User: Which surface of the Nocardia cold-shock protein CspA does this antibody Fv cover?

Target: MPEGSVKWFNIERGFGFIANDDGSDIYVHYTEIPSNRKNEDGYRYLRPEERVEFEIADGENDRLKAIDIRLVN

Starting design: VH: QVQLVQSGAEVKKPGSSVKVSCKASGGSSNFYQVYMSWVRQAPGQGLEWMGGILPVIGTANYAQKFQGRVTITADESTSTAYMELSSLRSEDTAVYYCARHDYNDNEAVWGQGTTVTVSS VL: DIQMTQSPSSVSTSVGDRVTITCRASQDISKLLAWYQQKPGKAPKLLIYDATNLQSGVPSRFSGSGSGTDFTLTISTLQPEDFATYYCQQDDIFTWTFGGGTKVDIK

Modelled complex:
Amino acid sequence: MPEGSVKWFNIERGFGFIANDDGSDIYVHYTEIPSNRKNEDGYRYLRPEERVEFEIADGENDRLKAIDIRLVN
Amino acid sequence: QVQLVQSGAEVKKPGSSVKVSCKASGGSSNFYQVYMSWVRQAPGQGLEWMGGILPVIGTANYAQKFQGRVTITADESTSTAYMELSSLRSEDTAVYYCARHDYNDNEAVWGQGTTVTVSS
Amino acid sequence: DIQMTQSPSSVSTSVGDRVTITCRASQDISKLLAWYQQKPGKAPKLLIYDATNLQSGVPSRFSGSGSGTDFTLTISTLQPEDFATYYCQQDDIFTWTFGGGTKVDIK
């Protein structure tokens, strides 16, 4: 199961990147964040340096994306 | 720290096409993570967004006015964005800017502009 | 496309004055609004992002307010270098829309 640390996430625009432990940066969309993880305004979010598990899927134009994000405690 | 360098000025005839390049240099290699946008300004006029691309998403978005005439692409291996405008008319005479917006830290960088003159 | 209505189209003013520029979006854009400054022959310069956040290196006399559909750029004490044209911009990664601009000229 791929693991990484959140590199950055723009809450208002709903996207960001995970620094995968293999050294690559992987795109993440807010719809892949657990639906119960929301701020006061109802936006899903991640914070820099949070540890996550995820699956890798093919995105558009042969690019990879992270899906099914799970926070690791 | 990041700089955007655009291709040189062009003089075009009506009905032709122009392709302007915008190369990013200096700073980190995060080209596919930043938003690349194209904005033009006709003489004496305001700023007009043409379209933009987030390379990781791969699909460009276009202002409705330019849909069908403009194509925006990005080449990650060269850190270069392109804008091609077809079926040129005199009204397309303008300075064409590329703009880079990094939504991680909201750093904004603009190219120097490319003057395109369309005349018969 | 979202329409951005900016007013006034121009203002004639003096160094030291307070200048207020307004922008109205045709629909709720939350706080996804930027303000730009442009001087003749130069590329635009980002002043304010997300309606209220001052860009690094921009003087504190510039401020932004608003959310939803109504937004304001304020220059508290105009300086000689602030004579320029100002644009609001709806700033989303899928669509940008600029207002018509406000030219701030010396009286």

Reply: It covers a face of strands bearing the aromatic residues Trp8, Phe15, Phe17 and Tyr27, bordered by Asn10, Asp25, Arg63 and a loop carrying Glu12 and Arg13. Binder residues are marked HC for heavy chain or LC for light chain, numbered sequentially along each, and unmarked residues are the target's. Every structure and binding outcome here is computed, not measured.

User: Is LC Asp50Trp + LC Ile93Leu an improvement over the starting design?

Reply: No, it is predicted to be a step backward. LC Asp50, in CDR-L2, forms a salt bridge with Arg13, and LC Ile93, in CDR-L3, rests against Phe15. The variant cannot be placed reliably on the target. Losing the salt bridge is a plausible cause, but either substitution could be responsible.

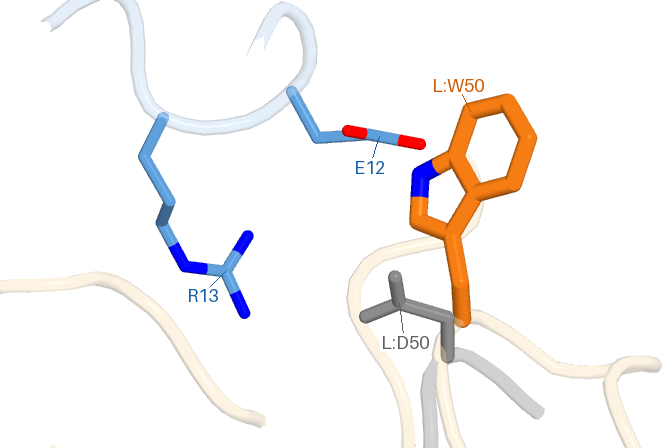
LC Asp50Trp beside Glu12 and Arg13, with the old side chain gray, the new one orange and target residues blue. Only one of the repeated predictions is pictured each time, with dashes for its possible hydrogen bonds; the text goes by what most predictions agree on, which may be fewer bonds.

User: Would HC Tyr103Asp tighten or loosen the grip?

Reply: Loosen it greatly, the predictions say. This CDR-H3 tyrosine lies against Arg13 and Phe15 and hydrogen-bonds to Asn10 through its backbone. With aspartate, no dependable binding position emerges. A short, charged side chain probably cannot replace the ring's broad contact.

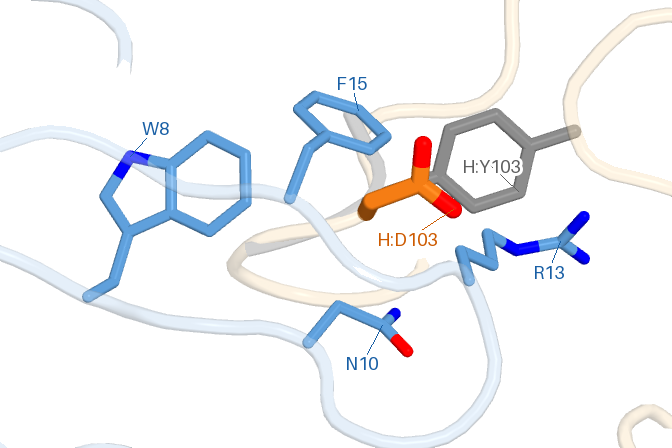
HC Tyr103Asp with Trp8, Asn10, Arg13 and Phe15.

User: Is binding worse or better with HC Tyr103Arg + LC Leu32Val?

Reply: Much worse in the modelling. The same ring is lost, and LC Leu32, which leans on Glu12 from CDR-L1, is shortened. Arginine would bring positive charge near Arg13, but the complex is too uncertain to show this or to separate the two effects.

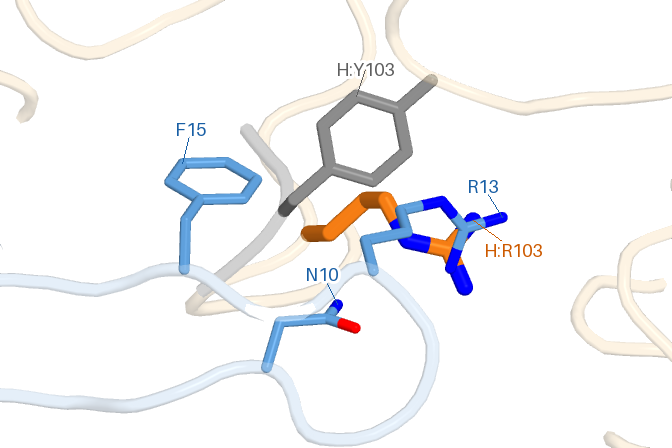
HC Tyr103Arg, laid onto the earlier design's pose, with Asn10, Arg13 and Phe15.

User: True or false: HC Tyr32Leu makes a weaker binder.

Reply: True, it is expected to be weaker. The CDR-H1 tyrosine sits against Phe17 and hydrogen-bonds to the backbone of Asp25. Leucine does neither and only grazes Arg63, while HC Val56 loses its own contact with Arg63. Hydrophobicity alone seems a poor substitute for tyrosine's ring and hydroxyl.

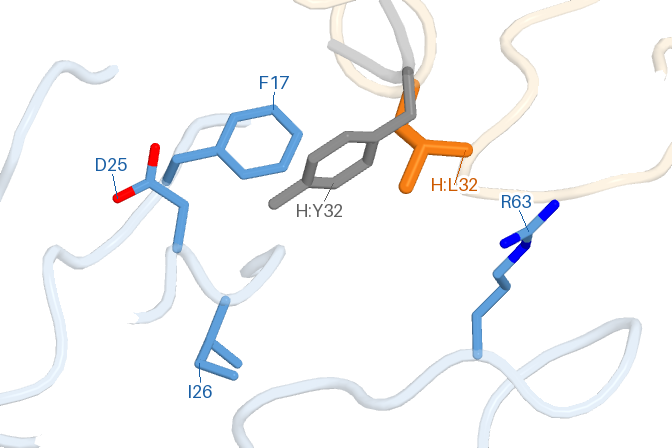
HC Tyr32Leu with Phe17, Asp25, Ile26 and Arg63.

User: Is it true that HC Tyr103Lys + LC Asp50Asn would leave binding unaffected?

Reply: No, predicted binding drops sharply. The pair removes both the ring against Arg13 and Phe15 and a negative charge paired with Arg13, so either could account for the loss. No trustworthy arrangement is found, and the starting design remains the running best.

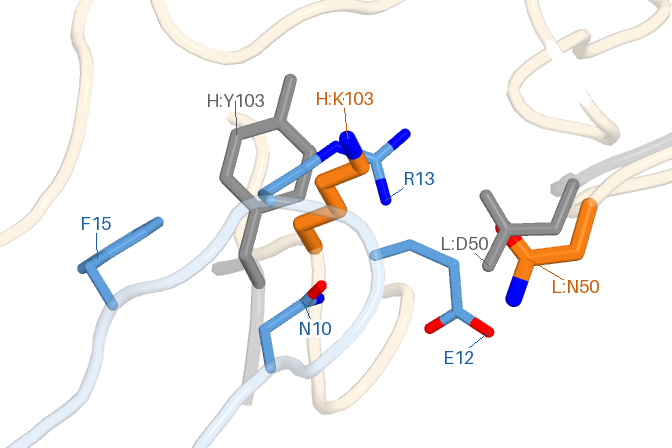
HC Tyr103Lys + LC Asp50Asn, laid onto the earlier design's pose, with Asn10, Glu12, Arg13 and Phe15.

User: Does LC Ser30Ile + LC Asp91Tyr improve on the running best?

Reply: No, it is a computed step backward. LC Ser30 just brushes Tyr43, whereas LC Asp91, in CDR-L3, holds Arg13 by a salt bridge and a backbone hydrogen bond. Both replacements are bulkier and the charge disappears. Either change may matter, but the variant's placement is too doubtful to tell.

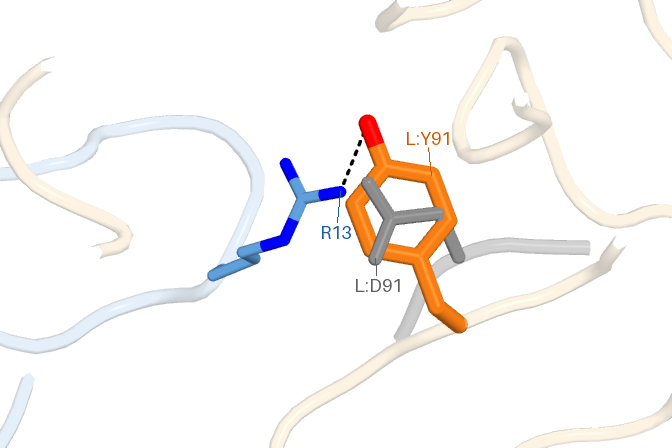
LC Asp91Tyr beside Arg13.

User: Would HC Val56Ile + LC Ser30Gly tighten or loosen the grip?

Reply: Likely neither, by prediction. In CDR-H2, valine touches Phe17, Tyr27 and Arg63, while isoleucine keeps only Phe17. Glycine gives up the faint touch on Tyr43, and LC Leu32 gains contact with Arg13. These shifts may offset each other, and the running best is unchanged.

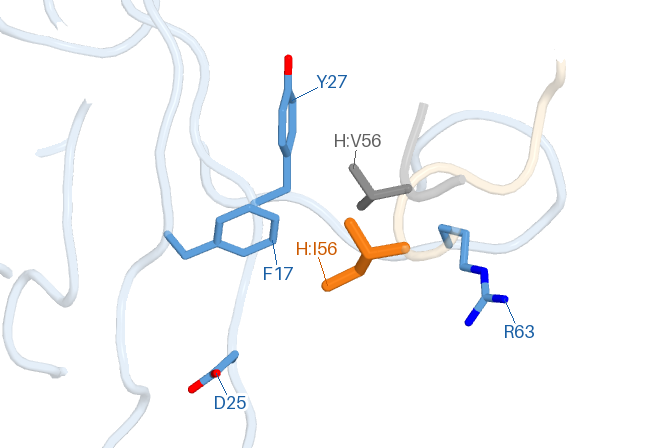
HC Val56Ile with Phe17, Asp25, Tyr27 and Arg63.

User: Is binding worse or better with HC Pro55Ile + HC Asn104Glu?

Reply: Better, as modelled, and this design becomes the running best. HC position 55 makes no lasting target contact before or after, and glutamate lies against Trp8 as asparagine did. Elsewhere, HC Gln33 gains a hydrogen bond to Lys7 and HC Tyr103 settles against Asn10. The benefit may come from a subtle reseating of the loops, and neither substitution can be credited alone.

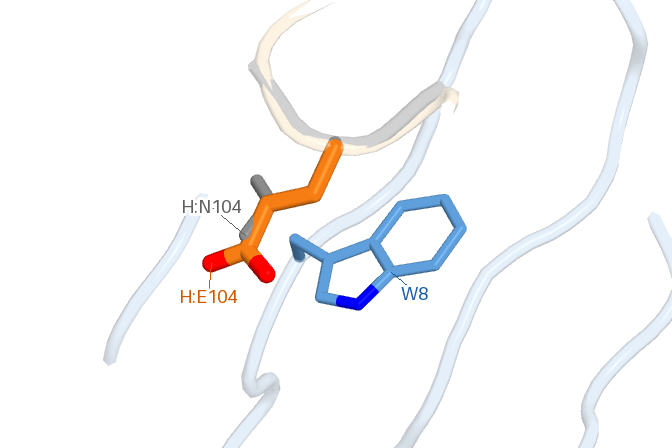
HC Asn104Glu beside Trp8.

User: True or false: HC Gln33Lys + HC Gly58Asp makes a weaker binder.

Reply: False, it is predicted to be stronger, and both are carried forward. Glutamine hydrogen-bonds to Lys7, Trp8 and Asp25. Lysine trades those bonds for a salt bridge with Asp25 and stays against Phe17. HC Asp58 reaches Glu60, where glycine only skimmed Asn61. HC Glu104 also gains a hydrogen bond to Trp8, though HC Val56 leaves Arg63. The salt bridge and added contact may outweigh the like charges now near Lys7 and Glu60.

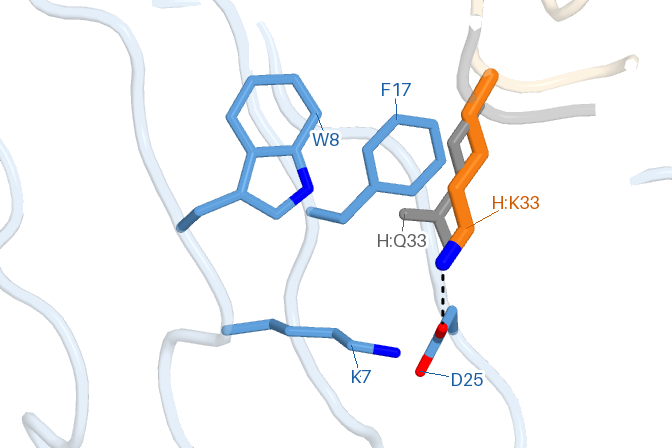
HC Gln33Lys with Lys7, Trp8, Phe17 and Asp25.

User: Is it true that LC Asp91Asn would leave binding unaffected?

Reply: No, computed binding falls steeply. Asparagine is about the size of aspartate but lacks the charge for the salt bridge to Arg13. The variant has no reliable placement, which suggests that this particular design depends on that pairing.

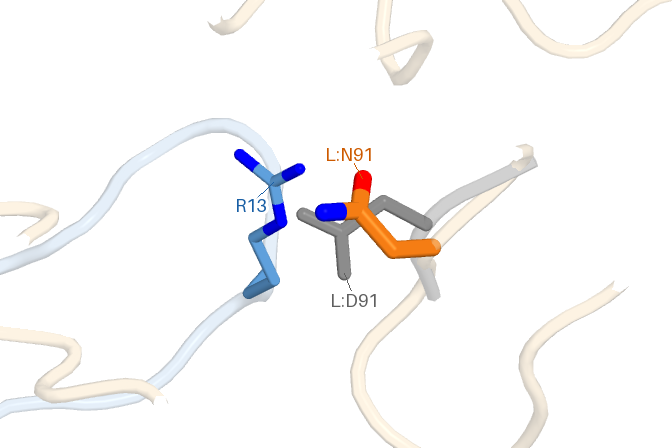
LC Asp91Asn, laid onto the earlier design's pose, beside Arg13.

User: Is LC Ser30Asn an improvement over the running best?

Reply: No, it is predicted to be a large step backward. Serine hardly reaches Tyr43, while asparagine lies against it and forms a hydrogen bond. That looks favorable, so the contacts do not explain the result.

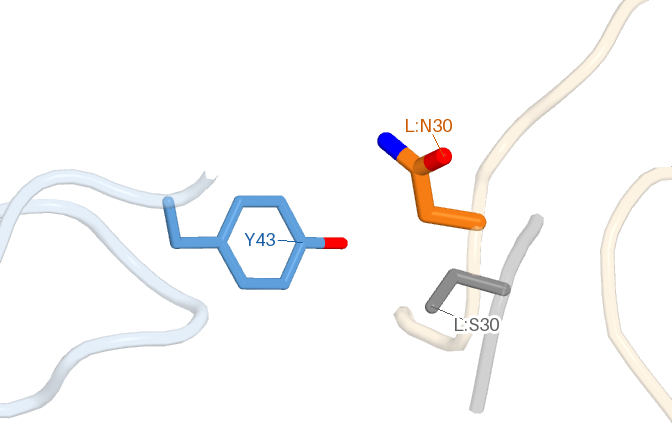
LC Ser30Asn beside Tyr43.

User: Would HC Tyr32Val + LC Asp91Glu tighten or loosen the grip?

Reply: The expected grip is far looser. HC Tyr32 now rests against Phe17 and Arg63, which the small valine is unlikely to span. Glutamate keeps the charge facing Arg13 but extends its reach. Without a credible model of the complex, their shares of the loss are unknown.

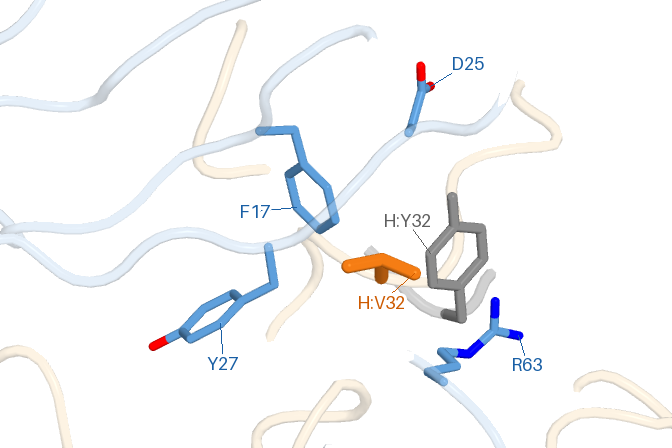
HC Tyr32Val, laid onto the earlier design's pose, with Phe17, Asp25, Tyr27 and Arg63.

User: Is binding worse or better with LC Asp50Trp + LC Ile93Asp?

Reply: Worse, by prediction. Tryptophan lies against Asn10 and Glu12, removing a like-charge approach to Glu12 but also the salt bridge with Arg13. LC Ile93 touches Arg13 and Phe15, whereas aspartate only grazes Arg13. LC Phe94 picks up both contacts, but LC Lys31 loses its salt bridge with Glu12. The new packing apparently does not repay these losses.

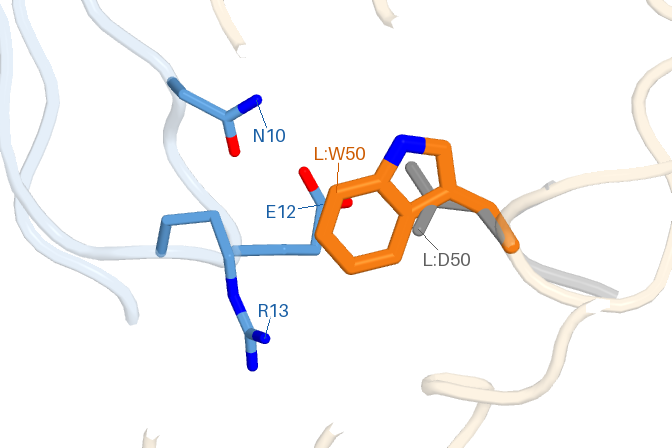
LC Asp50Trp with Asn10, Glu12 and Arg13.

User: True or false: HC Asn106Leu + LC Ile93Val makes a weaker binder.

Reply: True, modelled binding weakens. HC position 106 lightly touches Asn10 and Arg13 with either residue. Valine keeps LC Ile93's contact with Phe15 but falls short of Arg13. That gap may be the cost, as may a nonpolar leucine beside polar neighbors.

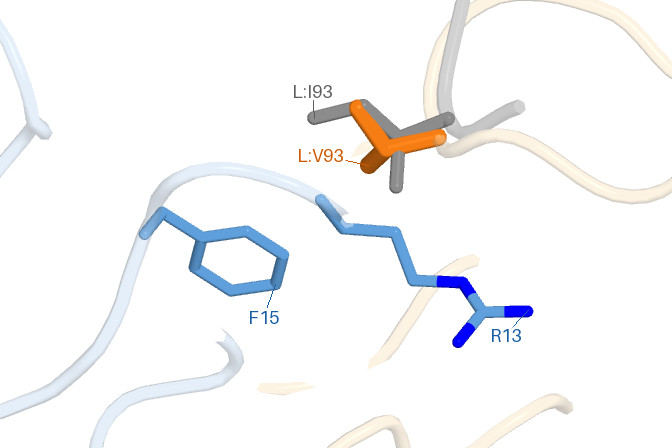
LC Ile93Val with Arg13 and Phe15.

User: Is it true that HC Asn30Asp + HC Ala60Ile would leave binding unaffected?

Reply: No, predicted binding rises, giving a new running best. Neither original residue holds the target, nor does the isoleucine, and the aspartate merely comes near the like-charged Asp25. In CDR-H2, however, HC Ile55 gains a backbone hydrogen bond to Asn61 and HC Asp58 rests against Asn61, while HC Leu54 leaves Phe15. The gain is probably indirect, through a shift of that loop.

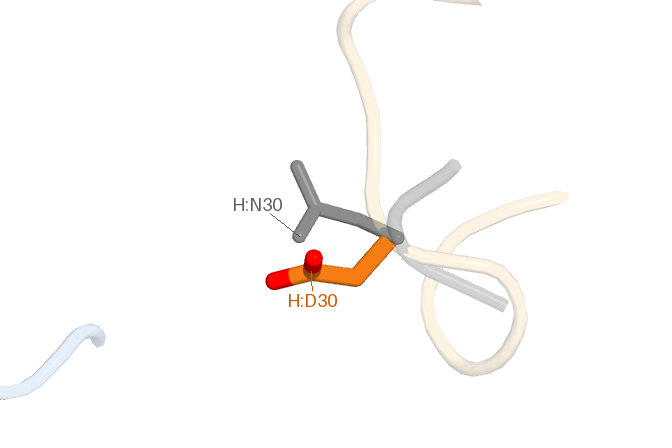
HC Asn30Asp, with no target residue close enough to be drawn.

User: Is LC Asp91Asn an improvement over this running best?

Reply: Yes, it is a predicted improvement and is carried forward. The salt bridge and backbone bond to Arg13 give way to a neutral hydrogen bond with it, and HC Asn106 gains one to Asn10. The same substitution fared far worse before HC Asn30Asp + HC Ala60Ile. That pair may seat the binder so that the charge is no longer needed, though the contacts do not show how.

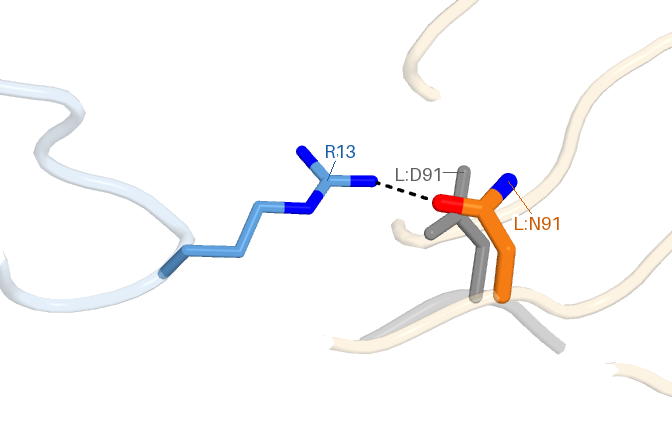
LC Asp91Asn beside Arg13.

User: Would HC Ile57Tyr tighten or loosen the grip?

Reply: Loosen it markedly, according to the predictions. Isoleucine rests against Tyr27. Tyrosine keeps that contact, reaches Phe15 and His29, and hydrogen-bonds to His29. HC Glu104 bonds to Trp8, the backbone of LC Asn91 bonds to Arg13, and HC Asp30 is no longer near Asp25. All of this looks helpful, so the contacts leave the loss unexplained.

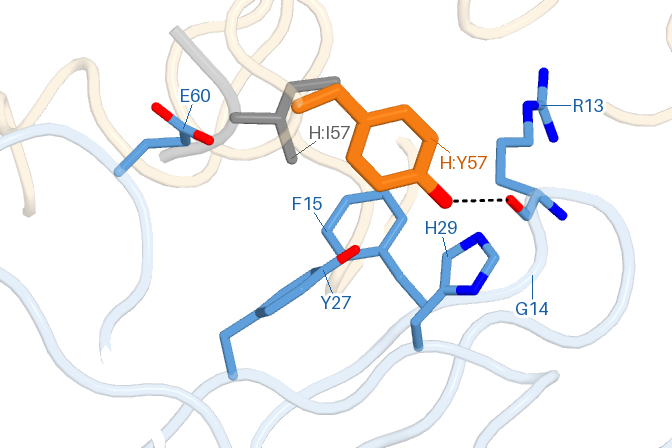
HC Ile57Tyr with nearby residues including Phe15, Tyr27 and His29.

User: Which design is best overall?

Reply: The one with HC Asn30Asp + HC Gln33Lys + HC Pro55Ile + HC Gly58Asp + HC Ala60Ile + HC Asn104Glu + LC Asp91Asn. It is predicted to bind far better than the start, with a confidently modelled interface.

Final design: VH: QVQLVQSGAEVKKPGSSVKVSCKASGGSSDFYKVYMSWVRQAPGQGLEWMGGILIVIDTINYAQKFQGRVTITADESTSTAYMELSSLRSEDTAVYYCARHDYEDNEAVWGQGTTVTVSS VL: DIQMTQSPSSVSTSVGDRVTITCRASQDISKLLAWYQQKPGKAPKLLIYDATNLQSGVPSRFSGSGSGTDFTLTISTLQPEDFATYYCQQNDIFTWTFGGGTKVDIK

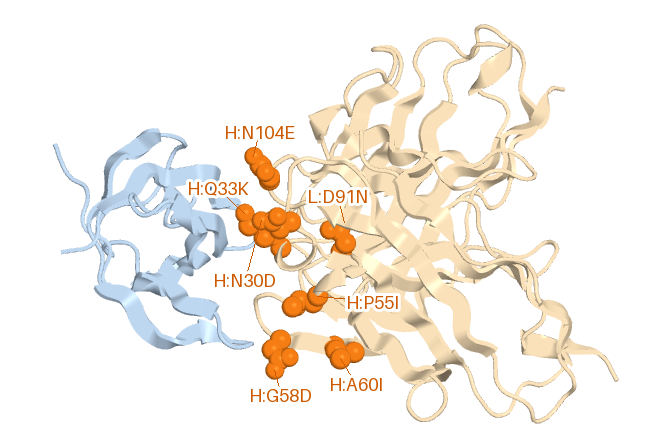
The whole final complex, target pale blue and binder pale orange, with side chains that differ from the start as orange spheres.

User: What does this target want from a binder?

Reply: The predictions favor tyrosines on its aromatic face: HC Tyr103 against Trp8, Asn10, Arg13 and Phe15, and HC Tyr32 against Phe17 and Arg63. Compact hydrophobic side chains complete the cover, with HC Val56 and HC Ile57 at Tyr27 and LC Ile93 at Phe15 and Arg13.

Around that core, the favored design pairs HC Lys33 with Asp25, HC Glu76 with Arg63 and LC Asp50 with Arg13. LC position 91 suits a short polar partner for Arg13, aspartate or asparagine depending on the rest of the binder. HC Glu104 lies against Trp8, and HC Ile55 and HC Asp58 meet Asn61, though each arrived in a pair and its own contribution is unknown.

The predictions argue against charged residues at HC position 103 and aliphatic ones at HC position 32. They also disfavor tyrosine at HC position 57 and asparagine at LC position 30, where added contacts come with much weaker predicted binding.